# Designing a minibinder against a Sulfitobacter transcriptional regulator

The target is a winged helix-turn-helix transcriptional regulator from Sulfitobacter.

Target sequence: MNKPIEKPAVSEHLTSFLTFRIARTQNKLNAQITHYLKTQSDISLVDWRVLRLLDAMGDTTMSQLARLLQMDKGQLSRKIRGLVERGLITSRVDKIDSRQQILRIDAAGKAMVAATLPVVQHRQRRLVEGISEADLELFLDVLGRIDTASEDREPL

Starting binder sequence: SEELIKLLEDFSEAETEAYEDIIQDYEDADDGDDDEAFEEFDRRVKELSAAGDEFEEIFMELLRAEQ

A model of the two together, with the target as the first chain:
């Protein structure tokens, strides 16, 4: 007979706060990085995410980028136009499907990523200041378990 | 109770939408006066954060009263 290790039942208020706390923390994290990028860099958060993905992945279609950023294609297209005008990326028509755009980061865009990275890295270090490595590892493990559980589609 | 959980979920959704609006307004501030745009952004974020803290305190008191 295999019994799981018994633990106290999670109280209803802790479960109710889980999704509230995750959403609230994400909102605060986004507001903070938006401010730091606005005041300490030459690019927005969306600009940073676009350039970083292109730098990491290489040439990418507009459709794929929109999916990865979880962003409306129309809004993304406007941001992309701004990045092209600034010379940070290039856009070209796909030779196979003339309605698709292929995006590539240019040397100036790579330089912008490198210049902006310290702002993001300093922010990350401050977020975890005073948190032990053990506590952070435990938190990430628990968060990963919740992430996996959220993929379940079985009827409740 | 399910009514308390719904209250929490409704507040969370409204708060998320408010943060998204505040961030979008700040990103869209394209004038030459970045100090005023930041001060408005900062004021709105602080007010929203304080409202969220107050809501959480009230919610916890309501939840304890059910126990």
């Amino acid at each position: 007979m295999n019994k799981p290790i018994e633990k106290p039942a999670v109280s209803e208020h802790l479960t109710s706060f889980l999704t509230f706390r995750i959403a609230r923390t994400q909102n605060k994290l986004n507001a903070q990085i938006t401010h730091y990028l606005k005041t300490q860099s030459d690019i927005s958060l969306v600009d940073w995410r676009v350039l970083r993905l292109l730098d990491a992945m290489g040439d990418t279609t507009m459709s794929q980028l929109a999916r990865l950023l979880q962003m409306d294609k129309g809004q993304l297209s406007r941001k992309i136009r701004g990045l092209v005008e600034r010379g940070l990326i290039t856009s070209r028509v796909d030779k196979i499907d003339s309605r698709q755009q292929i995006l590539r980061i240019d040397a100036a865009g790579k330089a912008m990523v490198a210049a902006t990275l310290p702002v993001v890295q300093h922010r990350q270090r401050r977020l975890v200041e005073g948190i032990s490595e053990a506590d952070l590892e435990l938190f990430l493990d628990v968060l990963g378990r919740i992430d996996t559980a959220s993929e379940d589609r079985e009827p409740l | 109770s399910e009514e308390l959980i719904k209250l929490l979920e409704d507040f969370s959704e409204a708060e998320t939408e408010a943060y998204e609006d505040i961030i979008q307004d700040y990103e869209d501030a394209d004038d030459g006066d970045d100090d005023e745009a930041f001060e408005e952004f900062d004021r709105r974020v602080k007010e929203l954060s304080a409202a969220g803290d107050e809501f959480e305190e009230i919610f916890m008191e309501l939840l304890r009263a059910e126990q």

All structures here, and every rise or fall in binding, are computed predictions that no measurement has confirmed.

## Side chains along the two binder helices

What happens with leucine in place of Tyr19, in the binder's first helix? The design ranks worse than the start. Tyrosine lies against the target's Asn27 and Ala31, and leucine may be too short to cover that surface. The variant cannot be placed reliably on the target, so its contacts are unknown.

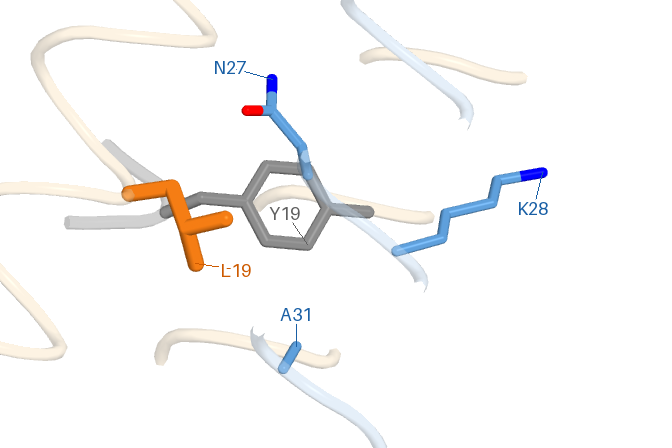
Leucine (orange) in place of Tyr19 (gray), with target residues Asn27, Lys28 and Ala31 in blue. Throughout, dashed lines are the polar contacts of just the one model drawn; a bond that most other predictions lack is treated as absent in the text.

How does the first helix take lysine in place of Leu8, glutamine in place of Phe11 and isoleucine in place of Tyr19? This step ranks worse, with no dependable bound structure. Leu8 and Phe11 both rest on the target's Phe20, an oily ring that probably suits polar partners poorly. Losing Tyr19 could also contribute.

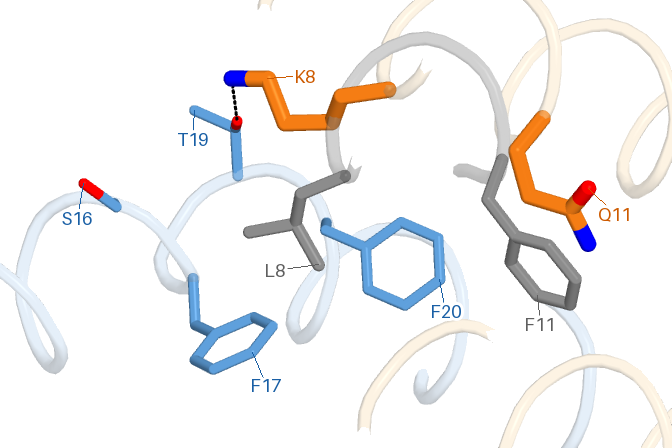
Lysine in place of Leu8 and glutamine in place of Phe11, near target Ser16 and Phe20.

What about isoleucine in place of Tyr26, arginine in place of Glu27, lysine in place of Phe38 and tyrosine in place of Phe41? Together they rank worse. The original aromatic rings, drawn from both helices, gather around the target's His35, while Glu27 touches target Thr34. Disturbing this cluster is a plausible cost, though the new arrangement is uncertain.

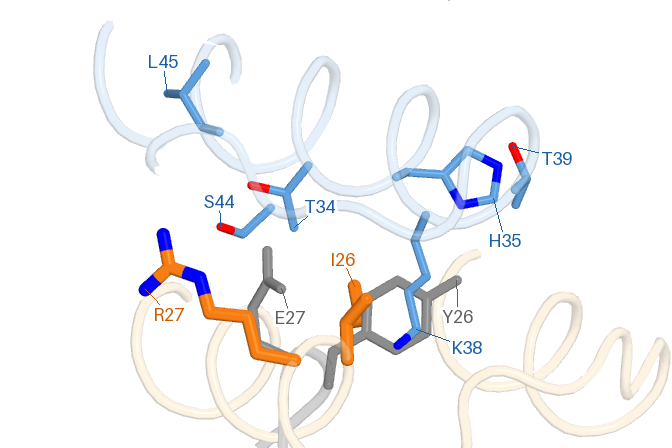
Isoleucine in place of Tyr26 and arginine in place of Glu27, near target Thr34, His35 and Lys38.

What comes of tryptophan in place of both Glu15 and Ser49, tyrosine in place of Ala29 and valine in place of Phe38? The result ranks worse, and its position on the target is unclear. Glu15 forms a salt bridge with the target's Arg24, which also hydrogen bonds to the backbone of binder Ser49. The tryptophans offer no negative charge and may crowd that arginine.

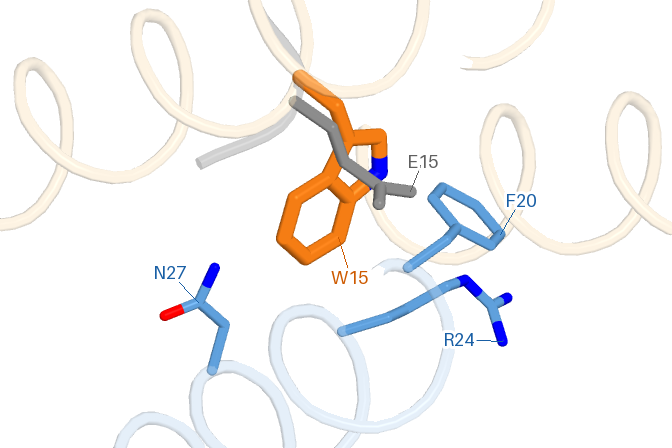
Tryptophan in place of Glu15, near target Phe20, Arg24 and Asn27.

Does anything shift with glutamate in place of both Asp10 and Arg64, serine in place of Thr16 and asparagine in place of Ser49? The rank stays about the same, so the start remains the current lead. Serine keeps the hydrogen bond to target Asn27, and position 49 keeps its backbone bond to target Arg24. Positions 10 and 64 make no lasting contact either way, which fits the quiet result.

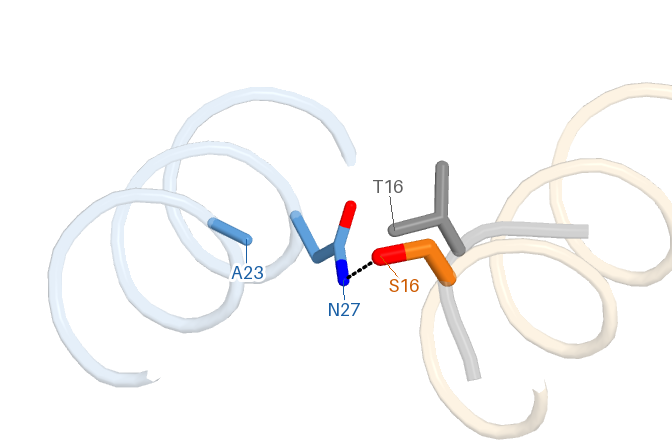
Serine in place of Thr16, near target Ala23 and Asn27.

How does the binder fare with methionine in place of Leu8, valine in place of Ser12, lysine in place of Glu27 and leucine in place of Asp53? It ranks worse. Leucine cannot reproduce the salt bridge from Asp53 to the target's Arg24, and lysine reverses the charge at position 27. Without a trustworthy model of the complex, neither can be singled out.

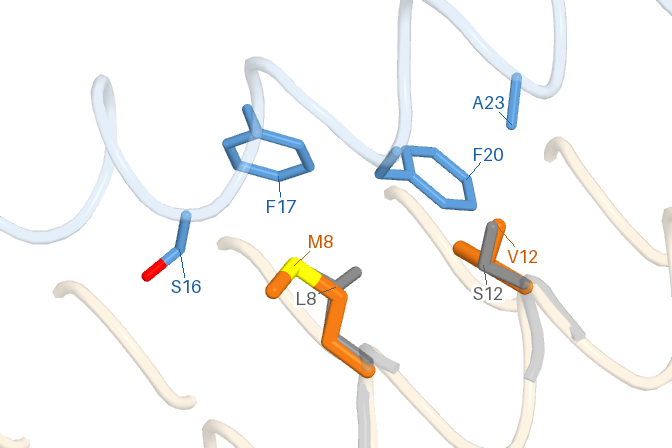
Methionine in place of Leu8 and valine in place of Ser12, overlaid on the earlier complex near target Ser16, Phe20 and Ala23.

What follows from asparagine in place of Ile5, valine in place of Leu8, isoleucine in place of Phe41 and tryptophan in place of Phe55? The design ranks about level and is not kept. Valine still reaches the target's Phe20, but positions 41 and 55 lose steady contact. New contacts elsewhere, including binder Tyr19 against target Lys28, may compensate.

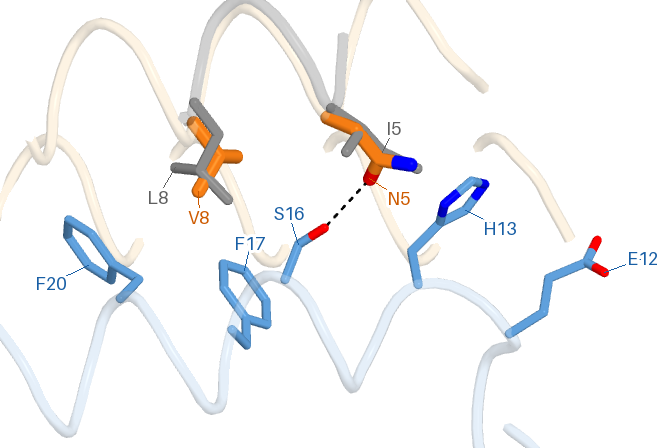
Valine in place of Leu8 and asparagine in place of Ile5, near target Ser16 and Phe20.

And aspartate in place of Phe41, on its own? That change ranks worse, leaving no convincing placement. The ring sits against the target's Ala31 and His35. Since isoleucine is tolerated here in the previous step, the trouble may be a charge in a sheltered spot more than the missing ring.

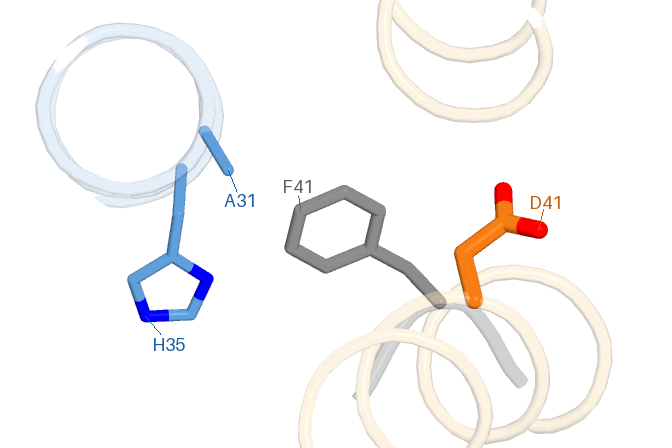
Aspartate in place of Phe41, near target Ala31 and His35.

Where does a design land with histidine in place of Phe11, alanine in place of both Tyr19 and Tyr26, and aspartate in place of Glu56? It ranks worse than the start. The alanines remove rings that cover the target's Asn27, Ala31, His35 and Lys38, and the shorter acid may miss Glu56's salt bridge to target Arg21. The modelled complex is too uncertain to check either idea.

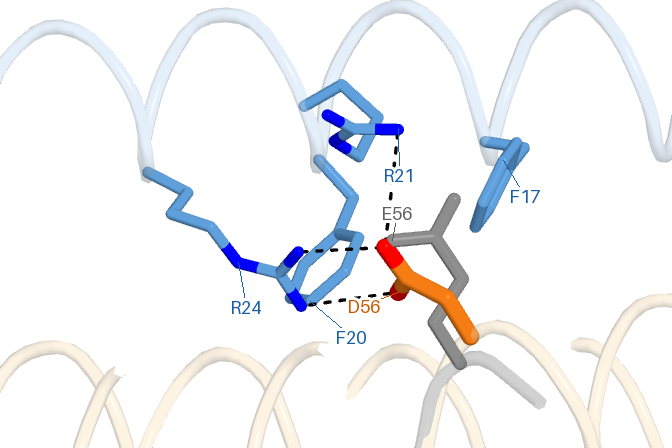
Aspartate in place of Glu56, near target Phe17, Arg21 and Arg24.

## The binder's loop and its flanks

What is the effect of tyrosine in place of Asp31, arginine in place of Asp34 and glutamate in place of the binder's Asp42? This design ranks far better and becomes the current lead. None of these aspartates holds a steady contact with the target. Now Tyr31, in the loop, lies against target Arg86 and hydrogen bonds to it. In the second helix, Arg34 forms a salt bridge with the target's Asp42, despite the like charge of target Lys38 nearby, and Glu42 hydrogen bonds to target His35.

The unchanged binder Glu27 also gains hydrogen bonds to target Ser44 and the backbone of target Leu45. Some packing on target Ala31 and His35 is lost, but the wider interface appears to outweigh it. The credit belongs to the changes as a group.

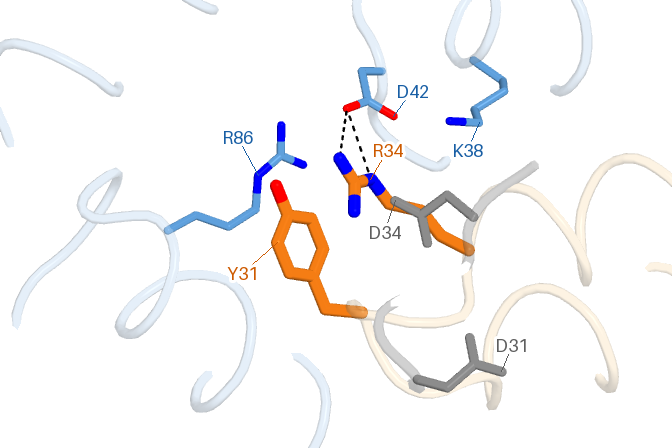
Tyrosine in place of Asp31 and arginine in place of Asp34, with the old binder overlaid on the new complex near target Lys38, Asp42 and Arg86.

From there, what happens with aspartate in place of both Tyr31 and Glu42, plus alanine in place of Ser49? The variant ranks far worse. Position 31 loses its hold on target Arg86 and brings a negative charge near target Glu85, while the shorter acid at 42 only grazes target His35. Alanine preserves the backbone bond to target Arg24, so the reversions are the likelier cause.

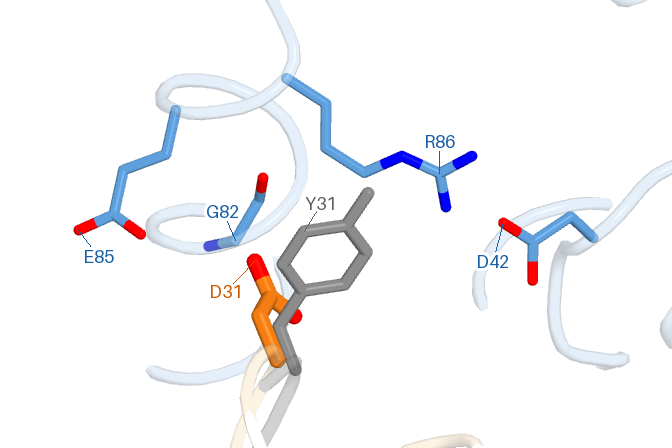
Aspartate in place of Tyr31, near target Glu85 and Arg86.

How about aspartate in place of Glu27, lysine in place of Glu56, glutamate in place of Met60 and isoleucine in place of Leu63? These rank far worse, with no reliable fit to the target. In the current lead, Glu27 hydrogen bonds to the target's Ser44 and the backbone of its Leu45 and Val46, and pairs with its Lys79. Aspartate may be too short for that network. Lys56 would also set a positive charge beside target Arg21, and Glu60 an acid beside target Phe17.

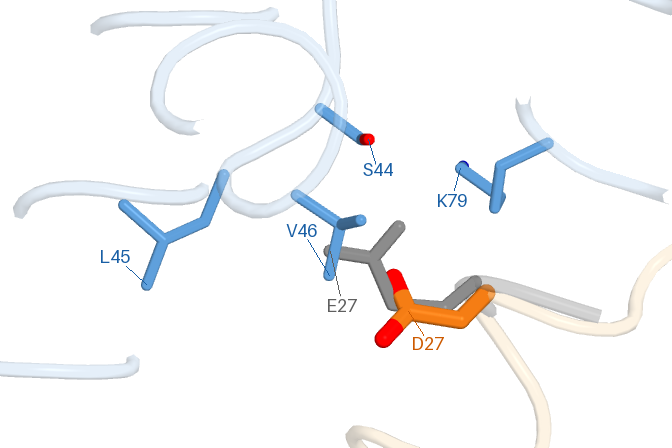
Aspartate in place of Glu27, overlaid on the earlier complex near target Ser44, Leu45, Val46 and Lys79.

What does glutamine in place of Ile23 do alone? It ranks better and is carried forward. Isoleucine rests against the target's Asn30, whereas glutamine hydrogen bonds to its Thr34, and binder Glu27 gains packing against target Lys79. An amide seems to suit this polar patch better than a hydrocarbon does.

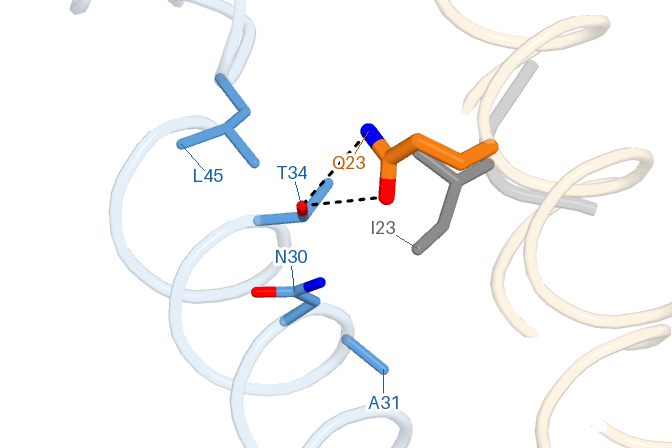
Glutamine in place of Ile23, near target Asn30 and Thr34.

How does the current lead respond to isoleucine in place of Thr16, proline in place of Glu27, threonine in place of Asp28 and leucine in place of Phe55? The new version ranks far worse and cannot be positioned with confidence. Proline removes the acid that engages target Ser44 and Lys79, and it tends to distort helices. Isoleucine also lacks the hydroxyl for bonding to target Asn27, so several losses may combine.

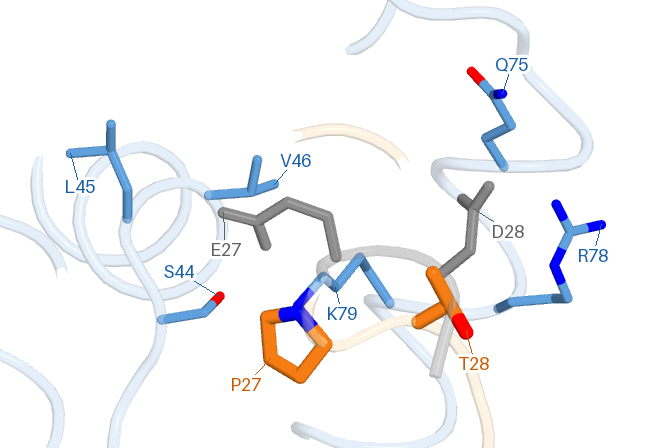
Proline in place of Glu27 and threonine in place of Asp28, overlaid on the earlier complex near target Ser44, Arg78 and Lys79.

What of phenylalanine in place of Leu8, tyrosine in place of Gln23, and aspartate in place of both Glu27 and Arg34? The step ranks far worse, and its bound geometry is unresolved. It shortens Glu27, replaces the amide bonded to target Thr34, and puts an acid where arginine pairs with the target's Asp42. Any of these could hurt, as could extra bulk near target Phe20.

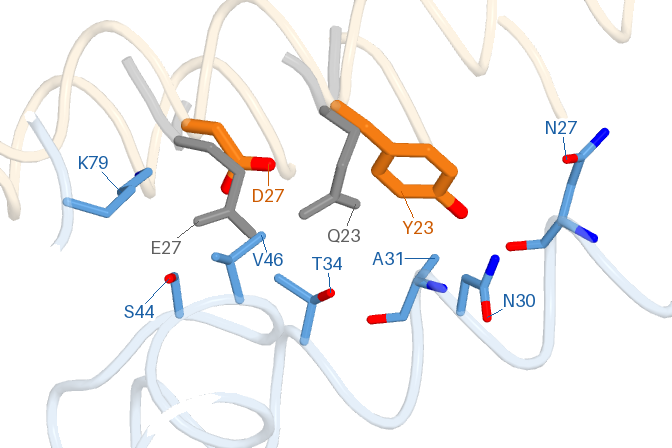
Aspartate in place of Glu27 and tyrosine in place of Gln23, near target Thr34, Ser44 and Lys79.

## Along the target's long helix

What results from glutamine in place of Arg34, tryptophan in place of Glu42 and tyrosine in place of Leu63? The combination ranks worse. Glutamine gives up the salt bridge to target Asp42, tryptophan trades the hydrogen bond to target His35 for packing, and binder Tyr31 loses its hydrogen bond to target Arg86. Position 63 still meets target His13, so the lost polar contacts look more important.

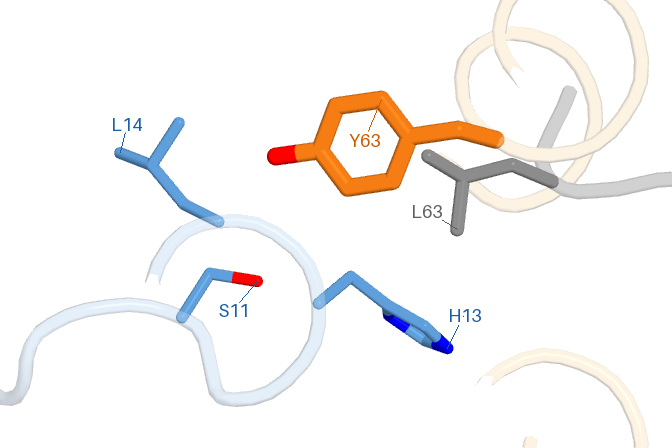
Tyrosine in place of Leu63, near target Ser11, His13 and Leu14.

Where do glutamate in place of Gln23, valine in place of Phe41 and phenylalanine in place of Leu63 leave the design? It ranks far worse. Although shaped like glutamine, glutamate loses the bond to target Thr34 and may leave a charge unpaired. Valine falls short of the target's Ala31 and Thr34, and binder Glu27 loses some contact with target Lys79. Packing on target His13 survives, suggesting that the damage lies around positions 23 and 41.

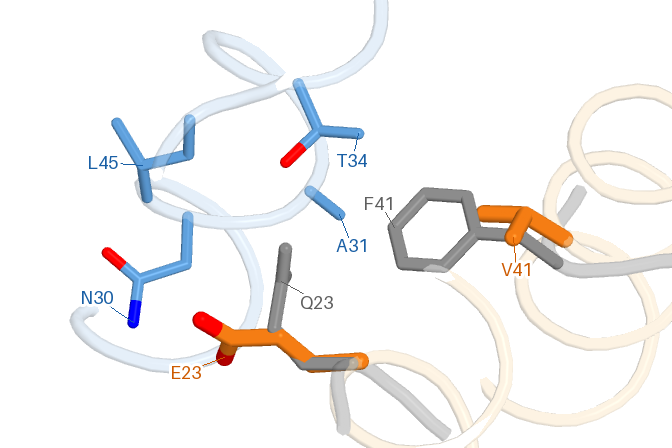
Glutamate in place of Gln23 and valine in place of Phe41, near target Asn30, Ala31 and Thr34.

Does asparagine in place of Ser49 matter by itself? The rank is essentially unchanged, and the current lead stays. The hydrogen bond to target Arg24 comes from the binder's backbone, which either residue can supply.

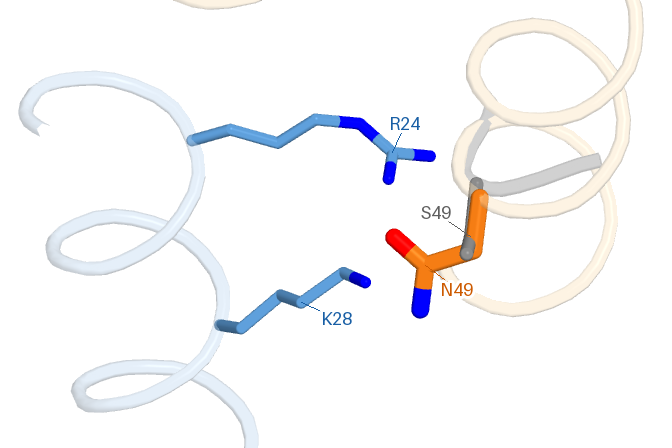
Asparagine in place of Ser49, near target Arg24 and Lys28.

What if asparagine in place of Ser49 comes with glutamate in place of Ser12, asparagine in place of Thr16 and lysine in place of Glu20? This set ranks better and becomes the current lead. The binder's Glu12 keeps contact with target Phe20 and extends its packing to target Ala23, while Asn16 preserves the bond to target Asn27. Asn49 now lies against target Lys28, binder Glu56 adds a salt bridge to target Arg24, and Lys20 makes no steady contact. Since Asn49 alone is neutral, the gain probably needs at least one of its companions.

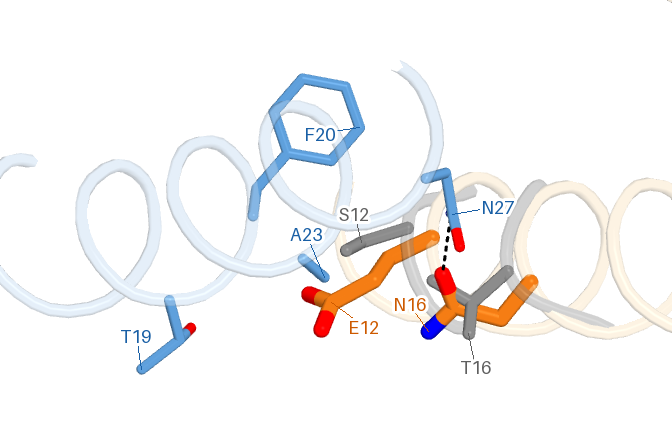
Glutamate in place of Ser12 and asparagine in place of Thr16, near target Phe20, Ala23 and Asn27.

## The whole interface

That design is the best overall, ranking far better than the start with a confidently predicted interface. It carries forward Glu12, Asn16, Lys20, Gln23, Tyr31, Arg34, Glu42 and Asn49.

Final binder sequence: SEELIKLLEDFEEAENEAYKDIQQDYEDADYGDRDEAFEEFERRVKELNAAGDEFEEIFMELLRAEQ

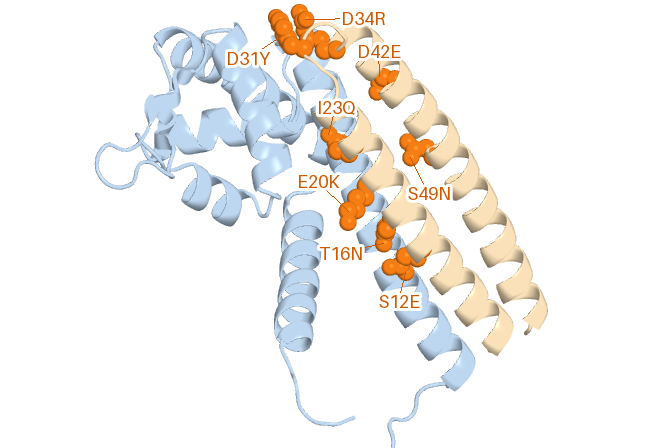
The final complex, with the target pale blue, the binder pale orange and side chains that differ from the start as orange spheres.

The predictions favor a binder that covers the target's Phe17 and Phe20 with nonpolar side chains at positions 8, 11, 55 and 59, and meets its Arg21 and Arg24 with acids at 15, 53 and 56. Farther along, they favor a hydrogen-bonding residue at binder position 16, tyrosine at 19 and glutamine at 23, with aromatic packing retained at 26, 38 and 41.

Around the loop, they favor Glu27 reaching the target's Ser44 to Val46 and Lys79, together with Tyr31, Arg34 and Glu42 facing the target's Arg86, Asp42 and His35, respectively. They argue against an acid at binder position 41 and, on the evidence of grouped changes, against an acid at 23, 31 or 34, shorter side chains at 27 or 42, and polar replacements at 8 and 11.